# Interface mutations in a nanobody designed against a VbhA domain protein

The target was an antitoxin VbhA domain-containing protein from Micrococcaceae.

Target sequence: MEATEHESTLEHALDVARANAKQARLLVDHARARLASGEVTPERVAQLEELQRVADEDLQRVIREQ

Starting nanobody sequence: EVQLLESGGGEVQPGGSLRLSCAASGFTFRPIILSWYRQAPGKQREWVSVIISDILTEYAESVKGRFTISRDNAKNTLYLQMSSLRAEDTAVYYCAKSLLFAIWFGGLPPDYWGQGTLVTVKP

In silico complex, binder last:
Amino acid sequence: MEATEHESTLEHALDVARANAKQARLLVDHARARLASGEVTPERVAQLEELQRVADEDLQRVIREQ
Amino acid sequence: EVQLLESGGGEVQPGGSLRLSCAASGFTFRPIILSWYRQAPGKQREWVSVIISDILTEYAESVKGRFTISRDNAKNTLYLQMSSLRAEDTAVYYCAKSLLFAIWFGGLPPDYWGQGTLVTVKP
């Protein structure tokens, strides 16, 4: 009951979208910090930046739909 | 509502190929994170591959170069093209969906599972 209720509420939708946007930003920041050392490729940074854009756009969509 | 339904399993000879499909619908959030997992008899379920929207794919080391994950967005279908099949690839294959890509990157299990489709690679 408890986990299913969280997944189906409007408040839950906003929480999910915010969490993804925040996580994408953190992943991009961490990858950029490791680019100069060669631990992360420029291609991987570009992929993560695109994921960040998608997550940010989805958050804006969810906000507009409220 | 998230719905996942696998198909395409069957018996195949060693070295053969098989394409699994997953009809996948009910997605509300982006990016869309879809995975394949498998469970061999008597073994724990293991991750095989992930696709995050049309941006990023990754594979378990044991299947790199032999398996390809893909999506057809228009048909809402996830695929796993399997080639150079071996006896150790025998398993029930599941498609799965994660809501948060932090779950995938953090190693946590997916939020939704299909019922599975059996792949048997004959001796």
């Amino acid at each position: 009951m408890e986990a299913t209720e969280h997944e189906s509420t409007l408040e839950h939708a906003l929480d999910v979208a915010r969490a993804n946007a925040k996580q994408a930003r953190l992943l991009v920041d961490h990858a950029r910090a490791r680019l100069a050392s060669g631990e992360v490729t420029p291609e991987r940074v570009a992929q993560l930046e695109e994921l960040q854009r998608v997550a940010d756009e989805d958050l804006q969509r969810v906000i507009r739909e409220q | 509502e998230v719905q996942l339904l696998e198909s395409g399993g069957g018996e195949v000879q060693p070295g053969g190929s098989l394409r699994l499909s997953c009809a996948a619908s009910g997605f509300t959030f982006r990016p869309i994170i879809l995975s394949w997992y498998r469970q061999a008899p008597g073994k724990q379920r293991e991750w095989v591959s992930v696709i995050i929207s049309d941006i990023l794919t990754e594979y378990a080391e044991s299947v790199k170069g032999r398996f390809t994950i893909s999506r057809d967005n228009a048909k809402n279908t996830l695929y796993l093209q399997m080639s150079s099949l071996r006896a150790e690839d025998t398993a029930v294959y599941y498609c799965a969906k994660s809501l948060l890509f932090a779950i995938w990157f953090g190693g946590l299990p997916p939020d939704y599972w299909g019922q599975g489709t059996l792949v048997t690679v004959k001796p």

All structures and effects on binding described here were predicted computationally, and none was measured in the laboratory.

## CDR2 and CDR3 around target Leu51 and Asn20

Step 1 introduced I52W into CDR2 of the nanobody (numbered sequentially, as is the target), where Ile52 lay against target Leu51. The variant ranked worse than the starting design, which remained the parent. It could not be placed on the target with confidence, possibly because the indole ring was too large for the space that isoleucine had filled.

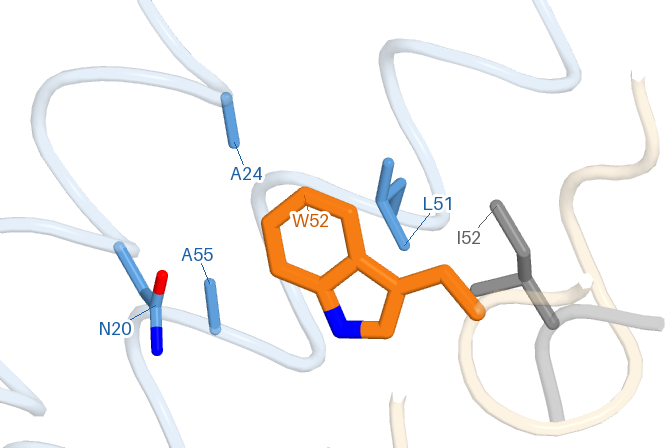
I52W near target Asn20, Ala24, Leu51 and Ala55, with the old side chain in gray, the new one in orange and target residues in blue. Dashes in these pictures mark polar contacts in a single prediction; a bond that most other predictions lack is treated as absent in the text.

Step 2 tested F101L in CDR3, where Phe101 made a backbone hydrogen bond to target Asn20 and rested on Asn20, Gln23 and Ala24. This variant came out far ahead in the prediction and became the parent. Leu101 kept those interactions and also reached target Leu51. The smaller, branched side chain probably fitted between the target helices better than a flat ring.

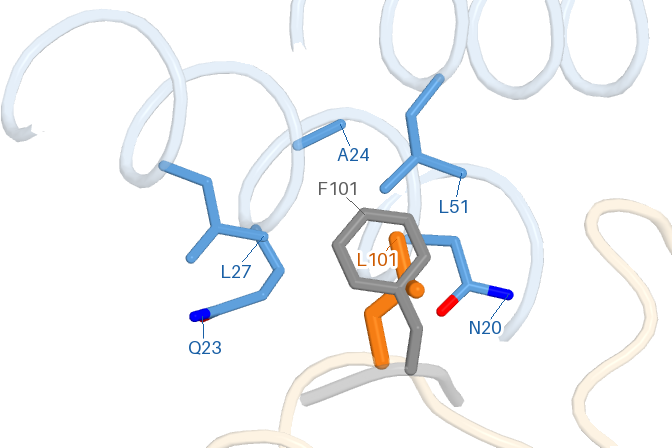
F101L among target Asn20, Gln23, Ala24, Leu27 and Leu51.

Step 3 combined L100H and L101H. Binder Leu100 had covered target Val16, while Leu101 had met Asn20, Gln23, Ala24 and Leu51. The pair ranked far worse and was dropped. In a shifted pose, His100 contacted target Val16 and Ala19, but His101 only grazed Asn20, Gln23 and Leu27. The backbone hydrogen bonds from binder residues 101 and 55 to target Asn20 and Gln47, respectively, were lost. Polar rings may have been poor substitutes for the leucines, although their effects were not separated.

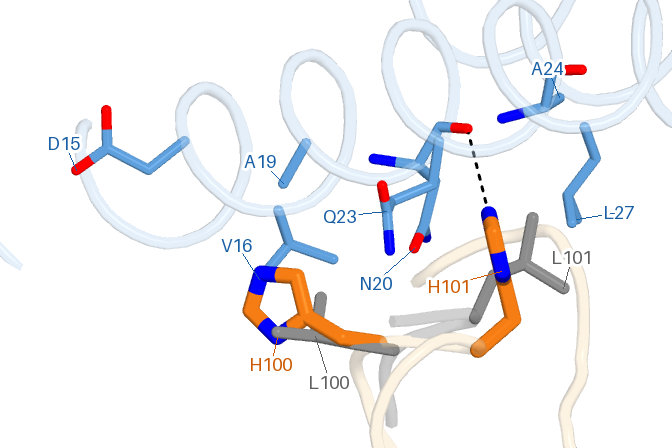
L100H and L101H along the target stretch that includes Val16, Ala19, Asn20, Gln23 and Leu27.

## CDR1, CDR2 and CDR3 along the target helices

Step 4 paired F29E in CDR1 with F105V in CDR3. Phe29 had lain against target Ala13 and Val16, and Phe105 against Leu27. The combination ranked better, and both mutations were carried forward. Val105 contacted target Gln23 as well as Leu27, whereas Glu29 only brushed Asp58 and Arg61. Binder Thr28 lost its backbone hydrogen bond to target Arg61, and binder Leu99 its contact with target Val16. Valine may have fitted the helix surface more closely, but the gain could not be assigned to either mutation.

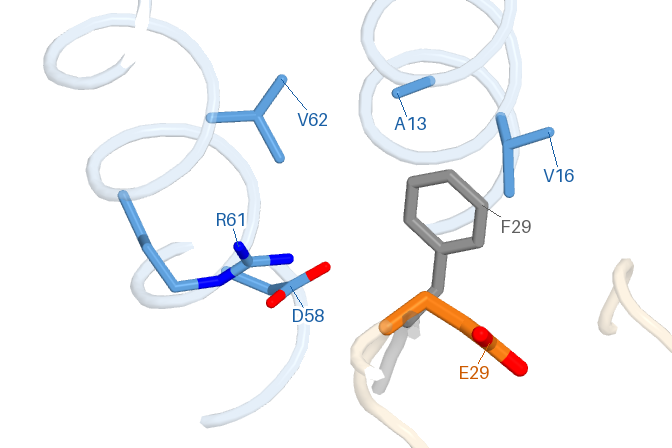
F29E with target Ala13, Val16, Asp58, Arg61 and Val62.

In step 5, L56N replaced a CDR2 leucine that lightly touched target Arg44 and Gln47. The prediction put it far behind the parent. Asn56 made only glancing contacts with target Arg44, Gln47, Leu48 and Leu51, which did not explain so large a loss. One possibility is that an amide was unfavorable beside the two target leucines.

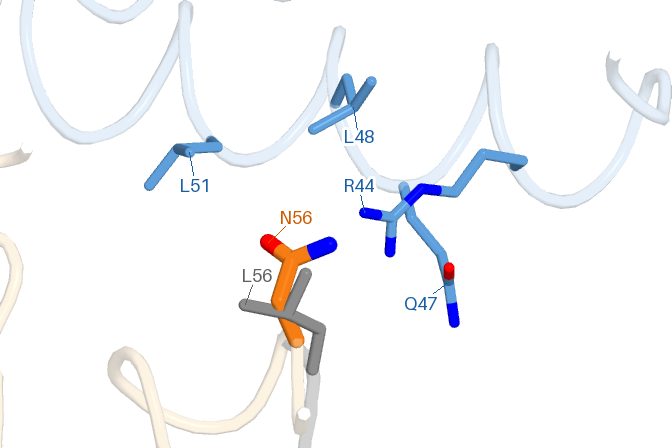
L56N beside target Arg44, Gln47, Leu48 and Leu51.

Step 6 made A102V in CDR3, at an alanine resting on target Gln23. The ranking hardly moved, so the parent was retained. Val102 met the same residue, and its extra methyl groups apparently found nothing more to cover.

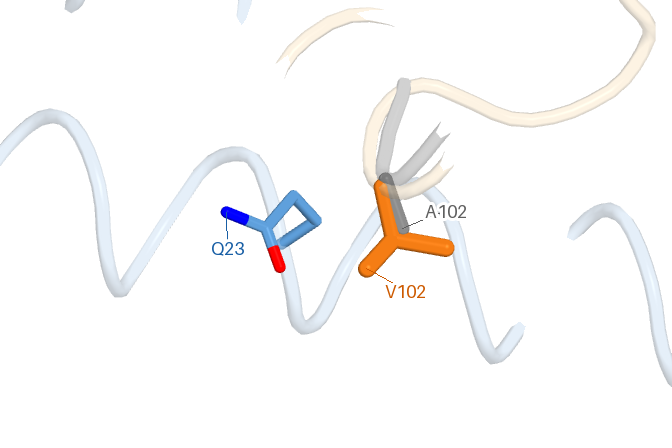
A102V next to target Gln23.

Step 7 joined L56Q to L101Q. Binder Leu56 had skimmed target Arg44 and Gln47, and Leu101 had spanned Asn20, Gln23, Ala24 and Leu51. The variant ranked far worse and was set aside. No reliable binding pose emerged. Both positions may have needed a nonpolar side chain, but this step could not divide the loss between them.

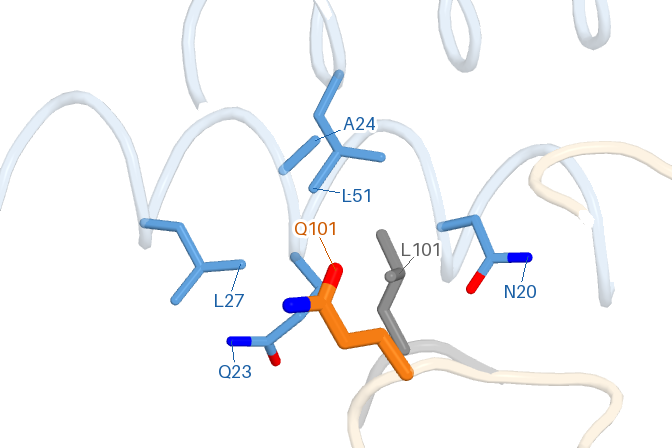
L101Q, with the variant laid onto the parent's pose, near target Asn20, Gln23, Ala24, Leu27 and Leu51.

## CDR3 and the target helix from His12 to Leu27

Step 8 introduced L101S alone, at the leucine that contacted target Asn20, Gln23, Ala24 and Leu51. This mutation was expected to hurt greatly and was not kept. Ser101 retained only the contact with Gln23. The backbone hydrogen bonds from binder residues 99 and 101 to target Asn20 gave way to one from Leu100, which left target Val16, while binder Thr28 regained its bond to target Arg61. Serine was probably too small and polar to seat the loop between the helices.

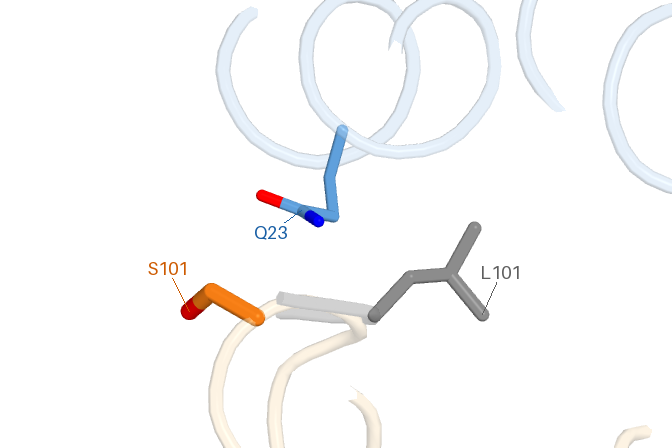
L101S beside target Gln23, with the parent laid onto the variant's pose.

Step 9 tested I103Q, at a CDR3 position with no consistent target contact. It came out ahead in the prediction and became the parent. Gln103 likewise had no steady partner, and binder Pro31 lost a contact with target Asn20, so the contacts did not account for the gain. A polar residue may have suited a position left facing solvent.

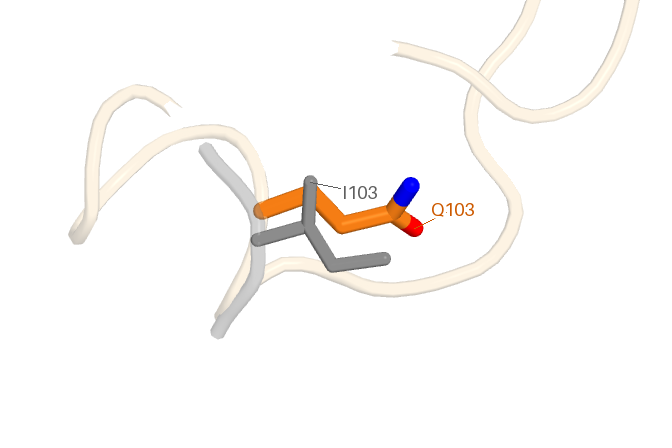
I103Q, with no target residue close enough to be drawn.

In step 10, L99Y changed a residue whose backbone was hydrogen-bonded to target Asn20. The variant ranked level with the parent and was not adopted. Tyr99 preserved the bond and added contacts with target His12 and Val16, which seemed to contribute little.

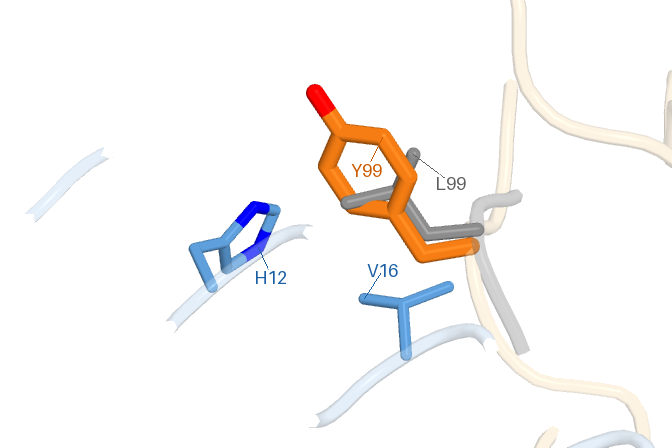
L99Y near target His12 and Val16.

Step 11 made L99I at the same backbone partner of target Asn20. No appreciable effect was predicted, and leucine stayed. Ile99 held the bond and leaned on target Val16. Together with the tyrosine result, this suggested that the backbone mattered more here than the shape of the side chain.

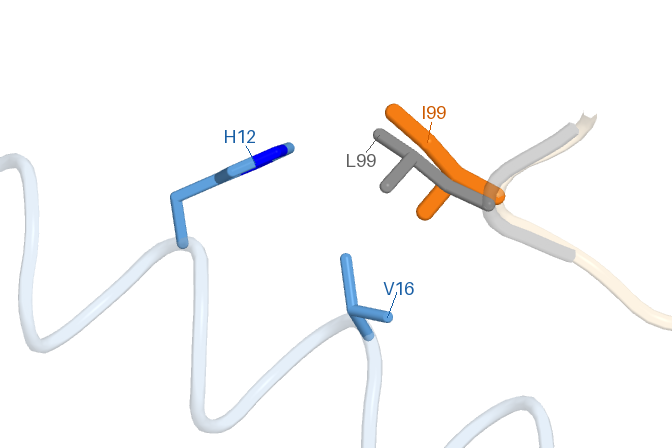
L99I near target His12 and Val16.

## CDR1 near target Asp58 and Arg61

Step 12 introduced E29N, where Glu29 had only marginal contact with target Asp58 and Arg61. It ranked about the same, leaving the parent unchanged. Asn29 brushed the same pair, so the negative charge appeared dispensable.

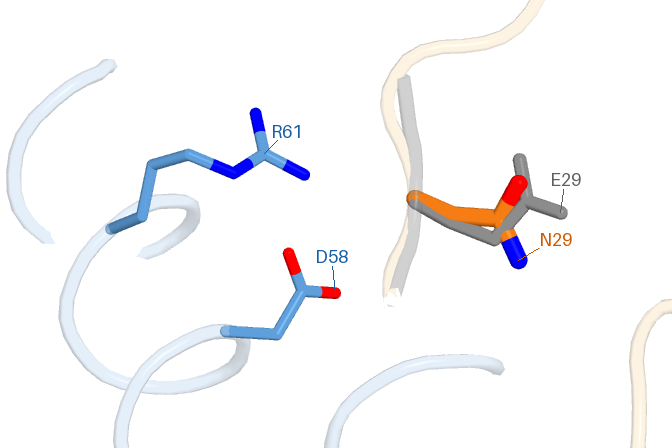
E29N with target Asp58 and Arg61.

Step 13 tried E29S, shortening the same side chain at the edge of target Asp58 and Arg61. The variant came out neither ahead nor behind and was not kept. Ser29 touched both residues just as lightly, consistent with a loosely engaged position.

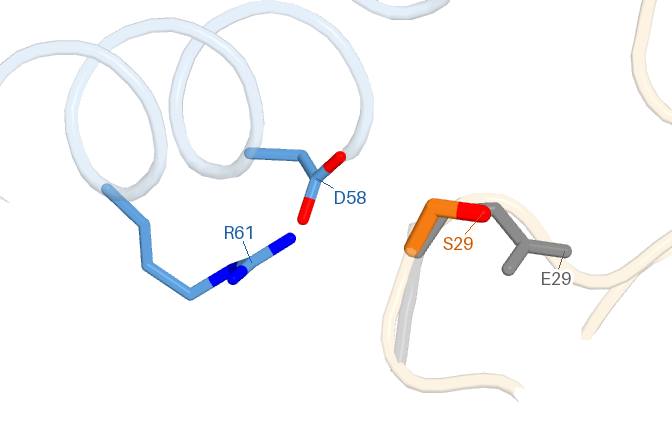
E29S with target Asp58 and Arg61.

In step 14, R30M replaced an arginine that lay against target Asp58 and formed a backbone hydrogen bond with it. The prediction was essentially unchanged, and arginine stayed. Met30 kept both interactions and added target Val54. A positive charge therefore seemed unnecessary, despite the nearby aspartate.

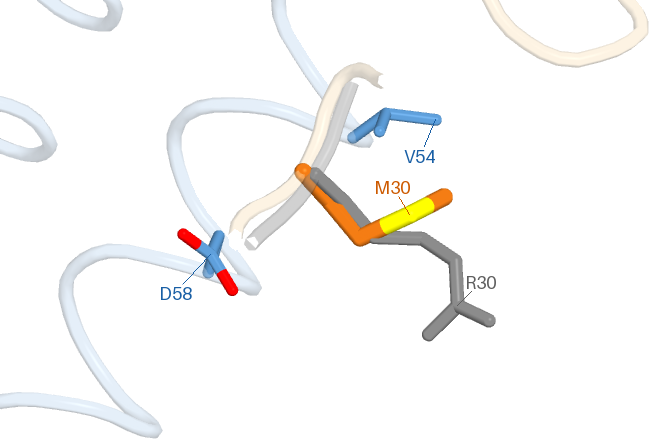
R30M against target Val54 and Asp58.

Step 15 combined T28E and E29L, at two residues that each grazed target Asp58 and Arg61. The pair was expected neither to help nor to hurt and was not carried forward. Glu28 made a backbone hydrogen bond to target Arg61, Leu29 settled on target Ala13 and Val16, and binder Pro31 again met target Asn20. These added contacts may have been too peripheral to matter.

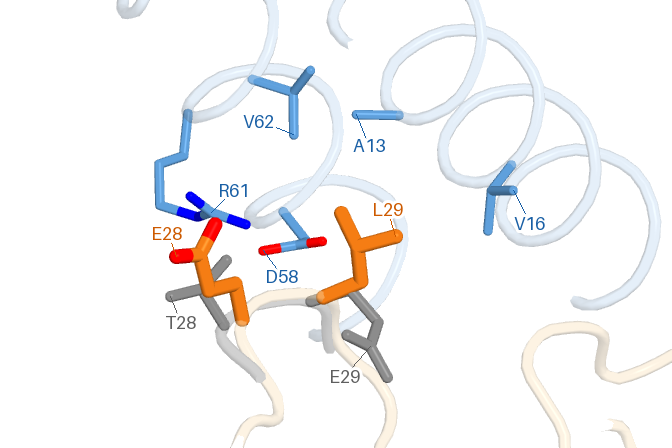
T28E and E29L with target Ala13, Val16, Asp58, Arg61 and Val62.

## CDR2 and the other loops near target Arg44 to Asp58

Step 16 paired R30K with L56V. Binder Arg30 had engaged target Asp58 through packing and a backbone hydrogen bond, and Leu56 had skimmed Arg44 and Gln47. The result was roughly a tie, and the parent stood. Both new residues reproduced the old contacts, while binder Pro31 gained target Asn20 and binder Ile55 lost target Val54. Valine may have been tolerated where asparagine was not because it kept position 56 nonpolar.

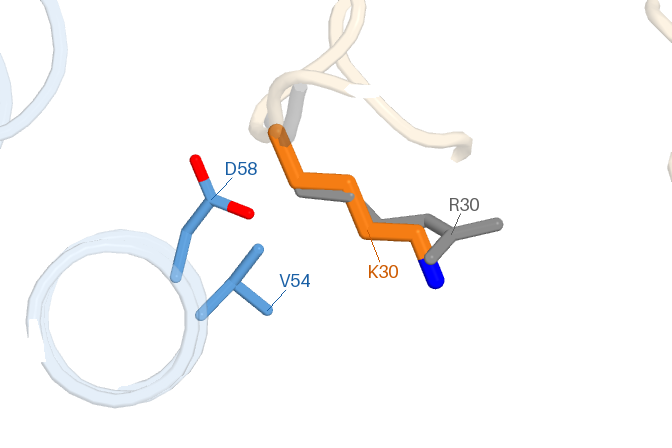
R30K against target Val54 and Asp58.

Step 17 made E58W and L99Q. Binder Glu58 had formed a salt bridge with target Arg44, and Leu99 a backbone hydrogen bond with target Asn20. The variant fell far behind in the prediction and was discarded. Gln99 kept its bond, whereas Trp58 lay against Arg44 without pairing its charge. Binder Ile55 lost target Val54, and new contacts from binder Glu29, Pro31 and Leu56 did not compensate. The missing salt bridge was a plausible cause, although a cost from the polar Gln99 could not be excluded.

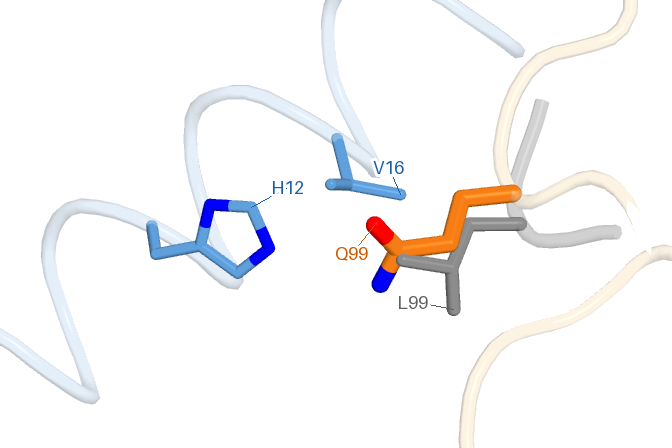
L99Q near target His12 and Val16.

Step 18 introduced I52E, at an isoleucine that only lightly touched target Leu51 in this parent. It ranked far worse and was not retained. Glu52 still grazed Leu51, while binder Leu56 moved against target Arg44 and binder Val105 lost target Gln23. The likely penalty was a charge placed beside a nonpolar surface. With I52W, this suggested limits on both polarity and size at position 52.

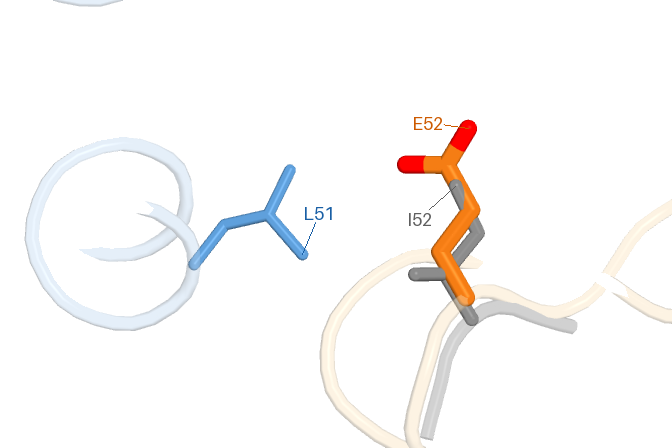
I52E beside target Leu51.

## The interface as a whole

The best design was the parent established in step 9, carrying F29E, F101L, I103Q and F105V. It ranked far better than the starting nanobody, and its interface was predicted with confidence.

Final nanobody sequence: EVQLLESGGGEVQPGGSLRLSCAASGFTERPIILSWYRQAPGKQREWVSVIISDILTEYAESVKGRFTISRDNAKNTLYLQMSSLRAEDTAVYYCAKSLLLAQWVGGLPPDYWGQGTLVTVKP

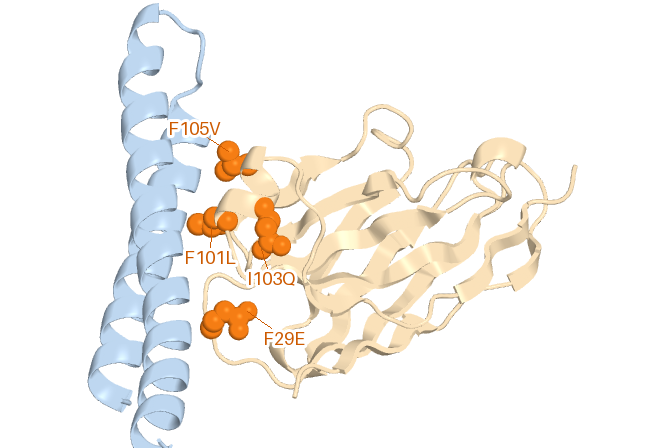
The final complex, with the target in pale blue, the nanobody in pale orange and the side chains that differ from the start as orange spheres.

The predictions favored a binder that presented medium-sized aliphatic side chains to the target helices. Leucine was the best residue tried at binder position 101, where it linked target Asn20, Gln23 and Ala24 with Leu51. Binder Pro31 and Ile55, which were never varied, covered the surface around target Leu51 and Val54. Binder Leu100 lay on target Val16, and binder Val105 on target Gln23 and Leu27. Isoleucine was preferred at binder position 52, and leucine or valine at 56, despite their light contacts.

The favored polar interactions were backbone hydrogen bonds from binder residues 99 and 101 to target Asn20, from 30 to target Asp58 and from 55 to target Gln47, together with the salt bridge between binder Glu58 and target Arg44. Binder positions 29, 30, 99 and 102 tolerated substitution, with no evident reward for extra contacts, and glutamine was preferred to isoleucine at 103. The predictions disfavored polar or aromatic residues at 101, a bulky or charged residue at 52, an amide at 56 and, less certainly, loss of the acidic side chain at 58.